Fitting an antibody Fv to a Wolbachia thiamine diphosphokinase

A protein surface that mixes greasy and charged groups poses a chemical problem for an antibody. Nonpolar side chains gain from being buried, but every polar group buried with them gives up water and needs a new partner. The target here, thiamine diphosphokinase from an unclassified Wolbachia, presents such a mixture across its strands, loops and helices.

The target sequence, which may be a single domain of the enzyme, is: MPSIVTGITGGAIDHILQNINIFLSTGSIFYTPSPPMVGYTLQKGITHFFSLPKNTKISLLGIPRAQISTKGLKWELHLSNLAFPGKNSCFNRSLGNKVSVEVHSGICLAMIYLETVDDAARHHVRQVKK

The binder is an Fv with a heavy chain (HC) and a light chain (LC), and it starts as: VH: EVQLVESGGGLVQPGGSLRLSCAASGYLSIMAAINWVRQAPGKGLEWVGDIQFYYGVTNYNQNFKDRFTISRDKSKNTAYLQMNSLRAEDTAVYYCARTNGVVVEGVLDYYWGQGTLVTVSS VL: DIQMTQSPSSLSASVGDRVTITCRASESSGDSRFASLNWFQQKPGKAPKLLIYSTKYLQSGVPSRFSGSGSGTDFTLTISSLQPEDFATYYCHQLSIDTEAFGQGTKVEIK

A model of the two together, with the target as the first chain:
Amino acid sequence: MPSIVTGITGGAIDHILQNINIFLSTGSIFYTPSPPMVGYTLQKGITHFFSLPKNTKISLLGIPRAQISTKGLKWELHLSNLAFPGKNSCFNRSLGNKVSVEVHSGICLAMIYLETVDDAARHHVRQVKK
Amino acid sequence: EVQLVESGGGLVQPGGSLRLSCAASGYLSIMAAINWVRQAPGKGLEWVGDIQFYYGVTNYNQNFKDRFTISRDKSKNTAYLQMNSLRAEDTAVYYCARTNGVVVEGVLDYYWGQGTLVTVSS
Amino acid sequence: DIQMTQSPSSLSASVGDRVTITCRASESSGDSRFASLNWFQQKPGKAPKLLIYSTKYLQSGVPSRFSGSGSGTDFTLTISSLQPEDFATYYCHQLSIDTEAFGQGTKVEIK
């Protein structure tokens, strides 16, 4: 079962960074409630499709690095190199059909800002006990 | 666990119309898409179209675009396939299937209902 | 529009055999790099079941005797050692930004 940690933004910054590191290494979903946001770990060789309304905020981060291509975004990426530290695609916008993200190499974190809670994220979220 | 249940199949005469329903039990993800896929007796799978459940954006196989319309009712957690001007070749089991297009821990979220039979004959 | 052509249309095999099914996508006027190739298994009277997503990755719970490979327009599903429960019809499937397409299916029968 996927391991998803809630509350990753409510603690010290070093704990936030470590939680993100854990999510990226395990391929888990993470979720924040305010603002509603779902994070997906996108791995090499997979094209991911997101059904999103027009103007949905989406950030794409290479952590530590990723090369990706997109379709359905306001600012398209074509074999673009993302890196942390480095350049990433923050606060991009969907165009109102599916958004596809193909990861050619590395690991990409996709952060999607939604109007309501994603059902898949809620069903996969495991509450972390203290 | 989300379950999908198709209903509304049955016998209809050529030229007639029929509306199929795909009811989801449980909460559908805001990113969910509902697909309609049909299978004629002894034949393969044929994609009819889809709908982004919460936003209403649809895509169609061009072979059906003029006669079939996909819609949904969010309050009933249900998607619909309206079929018009039916012909004998539309006889098939019609499945609905849900996906959100992403992979989480080795699972692509792609789940099927049980199907509902539509028979178009005199 | 994308058309998917599987080969063979049917085959007979014995338990323990290595089985290979191929799938060819027609050329598209669009950007094919934004598509995903999947494989489904269907037994009579049942809805399809996903085996392989994104060309080569096993869906969770699928036995490791199933594998996928391919690139461009040519793709392969392999069953390394056929088991009694593997007699079924197999479909390749392409998921893209605004369309999906299935191959015509390959029926695997017991010899």
């Amino acid at each position: 079962m996927p391991s998803i940690v809630t509350g990753i933004t409510g603690g010290a910054i070093d704990h936030i960074l470590q939680n993100i590191n854990i999510f990226l290494s395990t391929g888990s979903i993470f979720y924040t409630p305010s603002p509603p946001m779902v994070g997906y770990t996108l791995q090499k060789g997979i094209t991911h499709f997101f059904s999103l309304p027009k103007n949905t905020k989406i950030s794409l981060l290479g952590i530590p690095r990723a090369q990706i291509s997109t379709k359905g975004l306001k600012w398209e990426l074509h074999l673009s190199n993302l890196a942390f530290p480095g350049k990433n695609s923050c606060f991009n916008r969907s165009l109102g059909n599916k958004v596809s993200v193909e990861v050619h190499s590395g690991i990409c974190l996709a952060m999607i800002y939604l109007e309501t809670v994603d059902d898949a994220a809620r069903h996969h979220v495991r509450q972390v006990k203290k | 666990e989300v379950q999908l249940v198709e209903s509304g199949g049955g016998l209809v005469q050529p030229g007639g119309s029929l509306r199929l329903s795909c009811a989801a039990s449980g909460y559908l993800s805001i990113m969910a898409a509902i697909n309609w896929v049909r299978q004629a007796p002894g034949k393969g799978l044929e994609w009819v179209g889809d709908i982004q459940f919460y936003y209403g954006v649809t895509n169609y196989n061009q072979n059906f675009k003029d006669r079939f319309t996909i819609s949904r009712d969010k309050s009933k957690n249900t998607a619909y396939l309206q079929m018009n001007s039916l012909r004998a070749e539309d006889t098939a089991v019609y499945y609905c299937a849900r996906t959100n297009g992403v992979v989480v821990e080795g699972v692509l979220d792609y789940y099927w209902g049980q199907g509902t039979l539509v028979t178009v004959s005199s | 529009d994308i058309q998917m052509t599987q080969s063979p249309s049917s085959l007979s095999a014995s338990v323990g055999d290595r089985v290979t099914i191929t799938c060819r996508a027609s050329e598209s006027s669009g950007d094919s790099r934004f598509a995903s190739l999947n494989w489904f298994q269907q037994k009579p009277g049942k809805a399809p079941k996903l085996l392989i997503y994104s060309t080569k990755y096993l869906q969770s719970g699928v036995p490791s005797r199933f594998s996928g490979s391919g690139s461009g327009t040519d793709f392969t599903l392999t069953i390394s050692s056929l088991q009694p429960e593997d007699f079924a019809t197999y479909y390749c499937h392409q998921l893209s930004i605004d369309t999906e397409a299935f191959g015509q299916g390959t029926k695997v029968e017991i010899k």

Residues are numbered sequentially along each chain, without an antibody numbering scheme. Nothing here is measured in the laboratory: all structures and binding effects are computational predictions. Each candidate is built on, and compared with, the best design so far, called the parent. The first parent has no reliably modelled placement on the target.

The first candidate, HC D50T + LC S96T, ranks lower than the parent. It removes a negative charge from CDR-H2 and adds a methyl group in CDR-L3. Neither design settles into a trustworthy pose, so contacts cannot explain the result or divide it between the substitutions. Both are discarded.

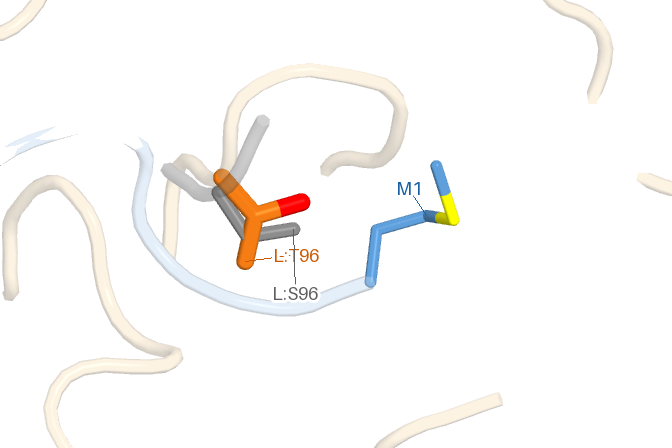
LC S96T near target Met1, with the old binder overlaid on the new pose and, as in all close-ups, the old side chain gray, the new one orange and target residues blue. In every panel, a dashed line is a polar contact in that particular model; a bond that most other predictions lack is treated as absent in the text.

LC S36Y is predicted to be harmful. A small hydroxyl side chain in CDR-L1 becomes a large aromatic one, but the placement of the Fv remains too uncertain to say what the ring meets. LC Ser36 stays.

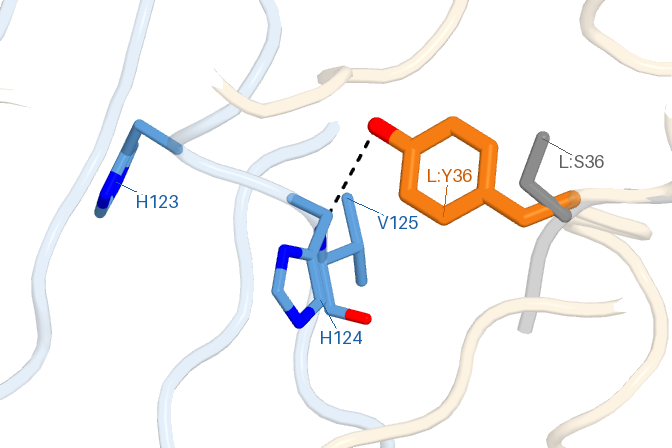
LC S36Y with target His123, His124 and Val125, the old binder overlaid on the new pose.

LC F34L is predicted to improve binding. With phenylalanine at this CDR-L1 position there is no dependable pose, whereas LC Leu34 rests against target Ser69, Thr70, Lys71, Ser100 and Glu102. These strand residues are polar, yet their carbon atoms offer a surface for packing. A smaller, more flexible side chain may fit it better than a rigid ring, although there is no earlier pose to confirm that. This candidate becomes the parent.

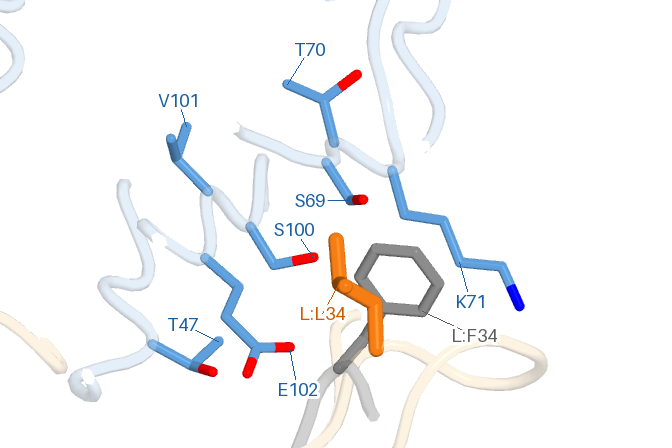
LC F34L among target Ser69, Thr70, Lys71, Ser100 and Glu102.

HC A33D + HC E105D is predicted to bind better. In CDR-H1, HC Ala33 only grazes target Ser51 and Lys98, while the aspartate forms a hydrogen bond to Ser51. The backbone of HC Met31 loses its own bond to that serine, so Ser51 in effect changes partners. Position 105 in CDR-H3 makes no lasting target contact with either acid. The new bond is a plausible source of the gain, but the substitutions arrive together and neither can take the credit. Both are carried forward.

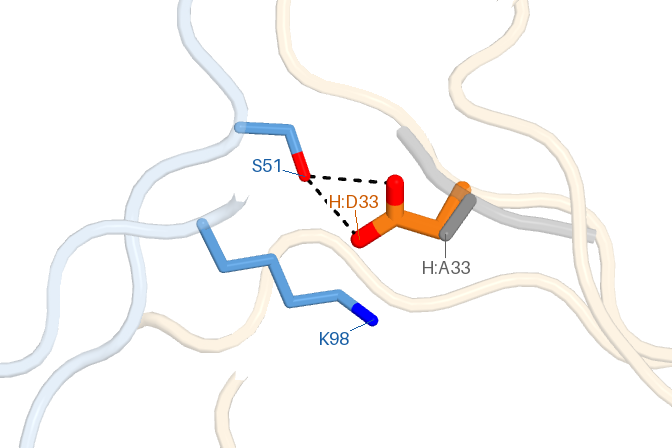
HC A33D beside target Ser51 and Lys98.

HC D33N is predicted to be harmless, ranking about level with the parent. Asparagine has nearly the shape of aspartate without the charge, and it keeps the hydrogen bond to target Ser51. This suggests that a negative charge is not essential here in this parent, provided a short polar side chain reaches the serine. With nothing gained, HC Asp33 stays.

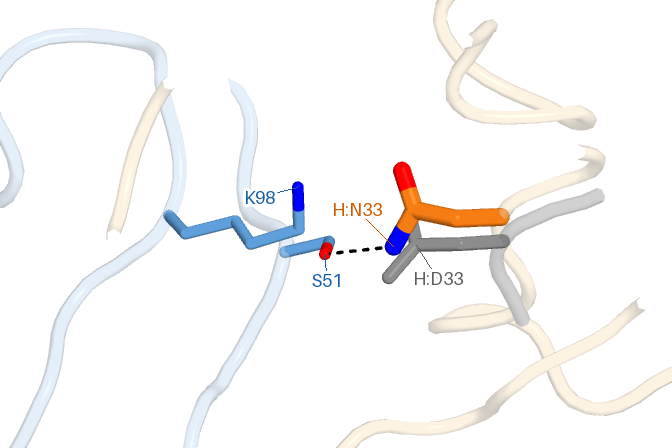
HC D33N beside target Ser51 and Lys98.

HC N100H is predicted to be helpful. HC Asn100 in CDR-H3 makes only glancing contact with target Phe49. The histidine instead packs against target Tyr40 and forms a hydrogen bond with it. An imidazole offers both a flat ring and polar nitrogens, which probably suits a tyrosine, itself both aromatic and polar. The substitution joins the parent.

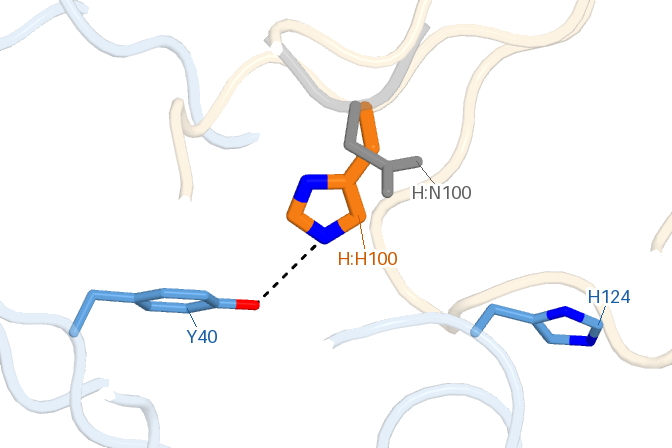
HC N100H with target Tyr40 and His124.

HC I30P + LC S32Y ranks far lower. HC Ile30 in CDR-H1 lies against target Leu114, Thr116 and Asp118, and its backbone forms a hydrogen bond to Asp118. Proline, which has no backbone NH to donate, gives up these contacts and sits against target Asp119, Arg122 and His123. In CDR-L1, a faint contact between LC Ser32 and target Lys71 gives way to a tyrosine with no steady partner. HC Gln52 also loses its hydrogen bond to the backbone of target Ser51. The pair is dropped, and this comparison alone cannot apportion the damage.

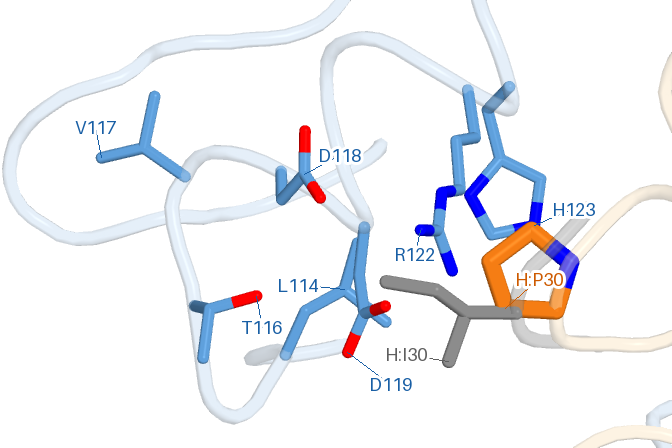
HC I30P with target Leu114, Thr116, Asp118, Asp119, Arg122 and His123.

HC G101L + LC S32Y is predicted to impair binding. HC Gly101 in CDR-H3 makes a backbone-to-backbone hydrogen bond with target Phe49. Leucine preserves it and adds packing against Phe49 and target Lys98. However, LC Tyr32 again finds no stable contact in place of the serine's brush with target Lys71, and HC Met31 comes away from target Phe50. Extra contact at one position does not guarantee a better interface, and the parent stands.

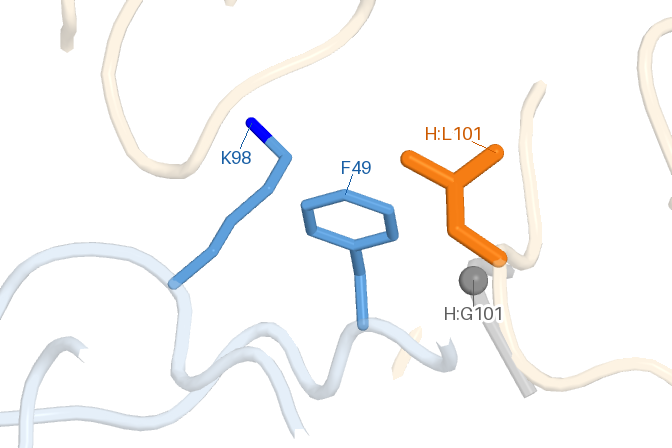
HC G101L beside target Phe49 and Lys98.

HC I30P on its own is predicted to bind worse. The packing on target Leu114, Thr116 and Asp118 disappears along with the backbone hydrogen bond, leaving the proline in marginal contact with target Asp119 and Arg122. Isoleucine probably serves this target loop through both its side chain and its backbone, and proline replaces neither. HC Ile30 is retained.

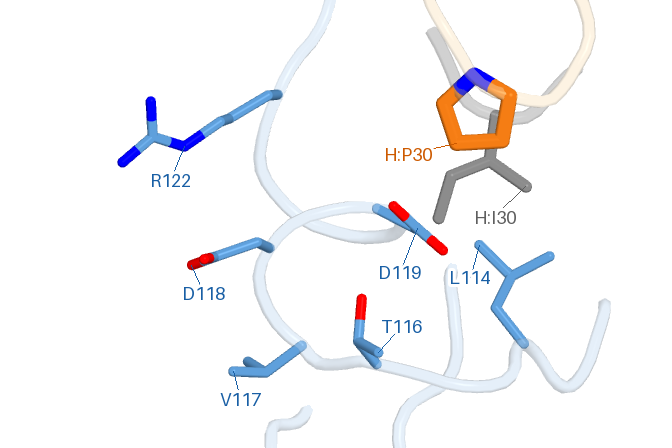
HC I30P with target Leu114, Thr116, Asp118, Asp119 and Arg122.

LC S32Y alone is also predicted to be harmful. This time the tyrosine packs against target Leu79, in place of the serine's light touch on Lys71, but HC Met31 again loses target Phe50. A bulky ring in CDR-L1 may disturb how the whole Fv sits, at a cost to the other chain. Since HC I30P and LC S32Y each rank lower separately, both likely contribute to their large joint drop. LC Ser32 stays.

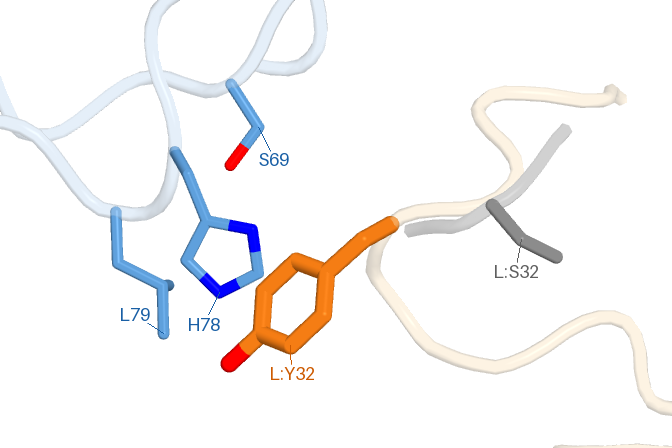
LC S32Y with target Ser69, His78 and Leu79, the old binder overlaid on the new pose.

LC D98G is predicted to bind far worse. Aspartate and glycine alike scarcely reach target Asn97 from this CDR-L3 position, and neighboring LC Ile97 even gains packing on that asparagine. The visible loss lies in CDR-H3, where the backbone of HC Val103 no longer forms a hydrogen bond to target His48. The aspartate may help organize the binding loops, though its direct contacts do not account for so large a drop. The substitution is rejected.

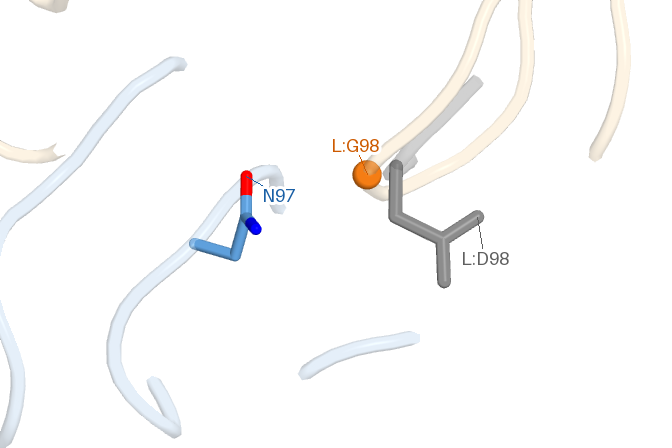
LC D98G near target Asn97.

HC Y55F + LC S32Y ranks below the parent. HC Tyr55 in CDR-H2 packs on target Pro53 and Glu115, whereas phenylalanine, lacking the hydroxyl, meets Pro53 and Leu114. LC Tyr32 leaves target Lys71 and has no consistent partner. The Fv shifts, so that HC Tyr27 gains a hydrogen bond to the backbone of target His124 and HC Val57 reaches Pro53. Lost in exchange are the packing of HC Met31 on target Phe50, the bond from HC Gln52 to the target Ser51 backbone, and a salt bridge that HC Asp33 makes with target Lys98 in the current parent. Because LC S32Y is unfavorable by itself, the effect of HC Y55F remains unclear. Neither is kept.

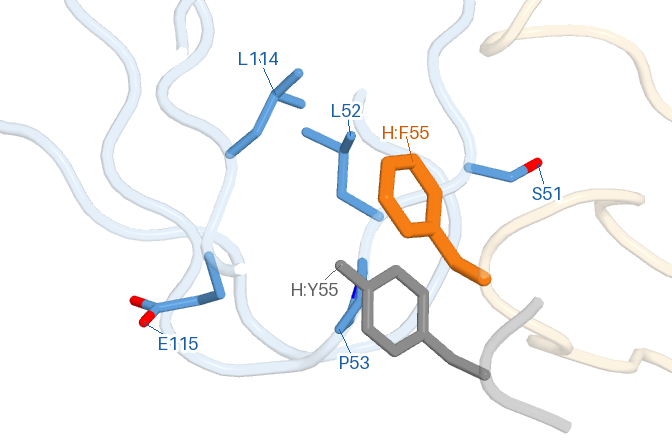
HC Y55F with target Pro53, Leu114 and Glu115.

HC Y55F + LC A35E is predicted to impair binding. The phenylalanine trades target Glu115 for Leu52 and Leu114 while keeping Pro53, which HC Val57 also reaches. In CDR-L1, LC Ala35 lies at the fringe of target Thr47 and Phe49. Glutamate there packs on target Phe49 and Lys71, forms a hydrogen bond to Ser100, and bonds through its backbone to Thr47. Yet the pose moves, LC Leu34 loses target Ser69 and Thr70, and HC Gln52 loses the target Ser51 backbone. The new contacts apparently fail to repay those displaced. Both candidates carrying HC Y55F shift, but neither isolates it, and the parent is unchanged.

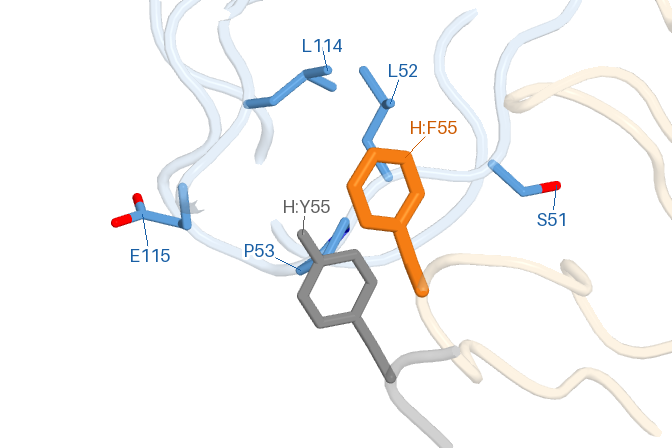
HC Y55F with target Leu52, Pro53, Leu114 and Glu115.

HC G101L + LC Y57R ranks lower. As before, the leucine keeps the backbone bond to target Phe49 and packs on Phe49 and Lys98. In CDR-L2, LC Tyr57 covers target Gly45 and Ile46, while arginine keeps only Ile46 and forms a hydrogen bond to the target Lys44 backbone. HC Val57 gains target Pro53, but LC Tyr53 loses Ile46, HC Asn59 loses its hydrogen bond to target Asn97, and the salt bridge from HC Asp33 to Lys98 breaks. Leucine may crowd the lysine, or arginine may cover the nonpolar patch less well than a ring. The causes cannot be separated, and both substitutions are set aside.

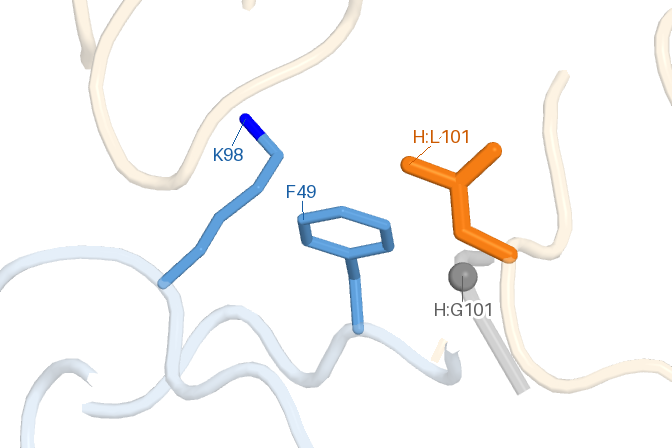
HC G101L beside target Phe49 and Lys98.

HC D105P is predicted to be harmful. Although it had no steady contact when introduced, HC Asp105 in the current parent packs against target Arg126 and forms a salt bridge with it. Proline lies against target Ile29 and Tyr40 instead, the pose shifts, and HC Gln52 loses its bond to the target Ser51 backbone. Removing the charge pair and stiffening CDR-H3 probably cost more than the new packing returns. The aspartate stays.

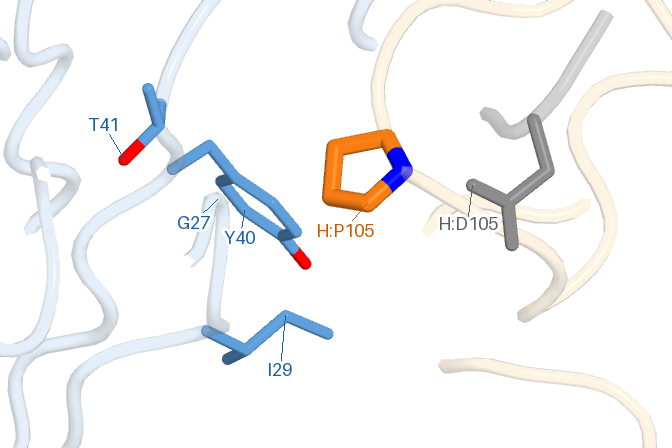
HC D105P with target Ile29 and Tyr40, the old binder overlaid on the new pose.

LC D98Y is predicted to bind worse. Tyrosine packs against target Asn97, which the aspartate hardly reaches, but the backbone hydrogen bond from HC Val103 to target His48 is lost, just as with glycine. A smaller and a larger replacement thus share the same loss, which suggests an indirect, supporting role for LC Asp98. It is retained.

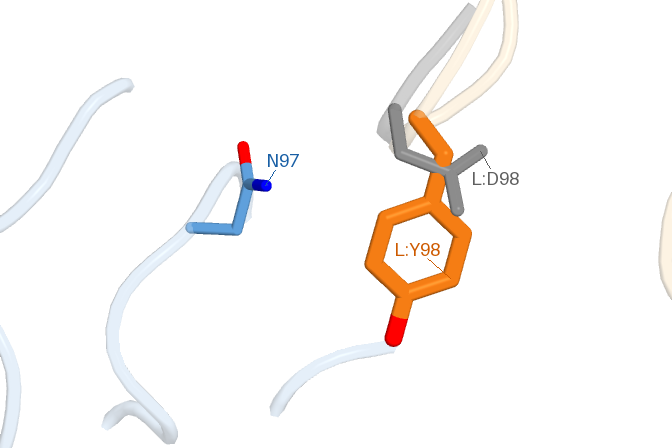
LC D98Y near target Asn97.

The best design overall carries LC F34L + HC A33D + HC E105D + HC N100H. It ranks far higher than the starting Fv, and its predicted interface is of moderate confidence. Its sequence is: VH: EVQLVESGGGLVQPGGSLRLSCAASGYLSIMADINWVRQAPGKGLEWVGDIQFYYGVTNYNQNFKDRFTISRDKSKNTAYLQMNSLRAEDTAVYYCARTHGVVVDGVLDYYWGQGTLVTVSS VL: DIQMTQSPSSLSASVGDRVTITCRASESSGDSRLASLNWFQQKPGKAPKLLIYSTKYLQSGVPSRFSGSGSGTDFTLTISSLQPEDFATYYCHQLSIDTEAFGQGTKVEIK

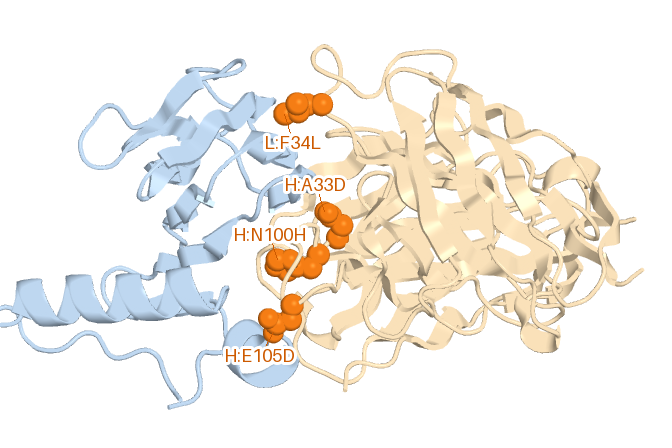
The whole final complex, with the target pale blue, the binder pale orange and the side chains that differ from the start as orange spheres.

Against this target, the predictions favor nonpolar cover for the exposed strands, secured by backbone hydrogen bonds. In CDR-H3, HC Gly101 and Val103 bond to target Phe49 and His48, while HC Val102 and Val104 join HC Met31 around target Tyr40 and Phe50. A polar ring at HC position 100 suits Tyr40. On the light chain, Ser36, Leu95 and Ile97 meet target Phe49, Tyr53 and Tyr57 cover target Ile46, and leucine is preferred to phenylalanine at position 34, beside target Ser69 to Lys71.

Around this core, the models favor matched polar partners. HC position 33 takes aspartate or asparagine for target Ser51, whose backbone bonds to HC Gln52. HC Asp33 and Asp50 pair with target Lys98, and HC Asp105 with target Arg126. HC Ile30 supplies both packing and a backbone bond to the target loop from Leu114 to Asp118.

The predictions disfavor proline at HC positions 30 and 105, tyrosine at LC positions 32 and 36, and glycine or tyrosine in place of LC Asp98, despite its slight contact with the target. More broadly, they favor substitutions that leave the Fv seated as it is, since a new local contact often comes at the expense of an established one elsewhere.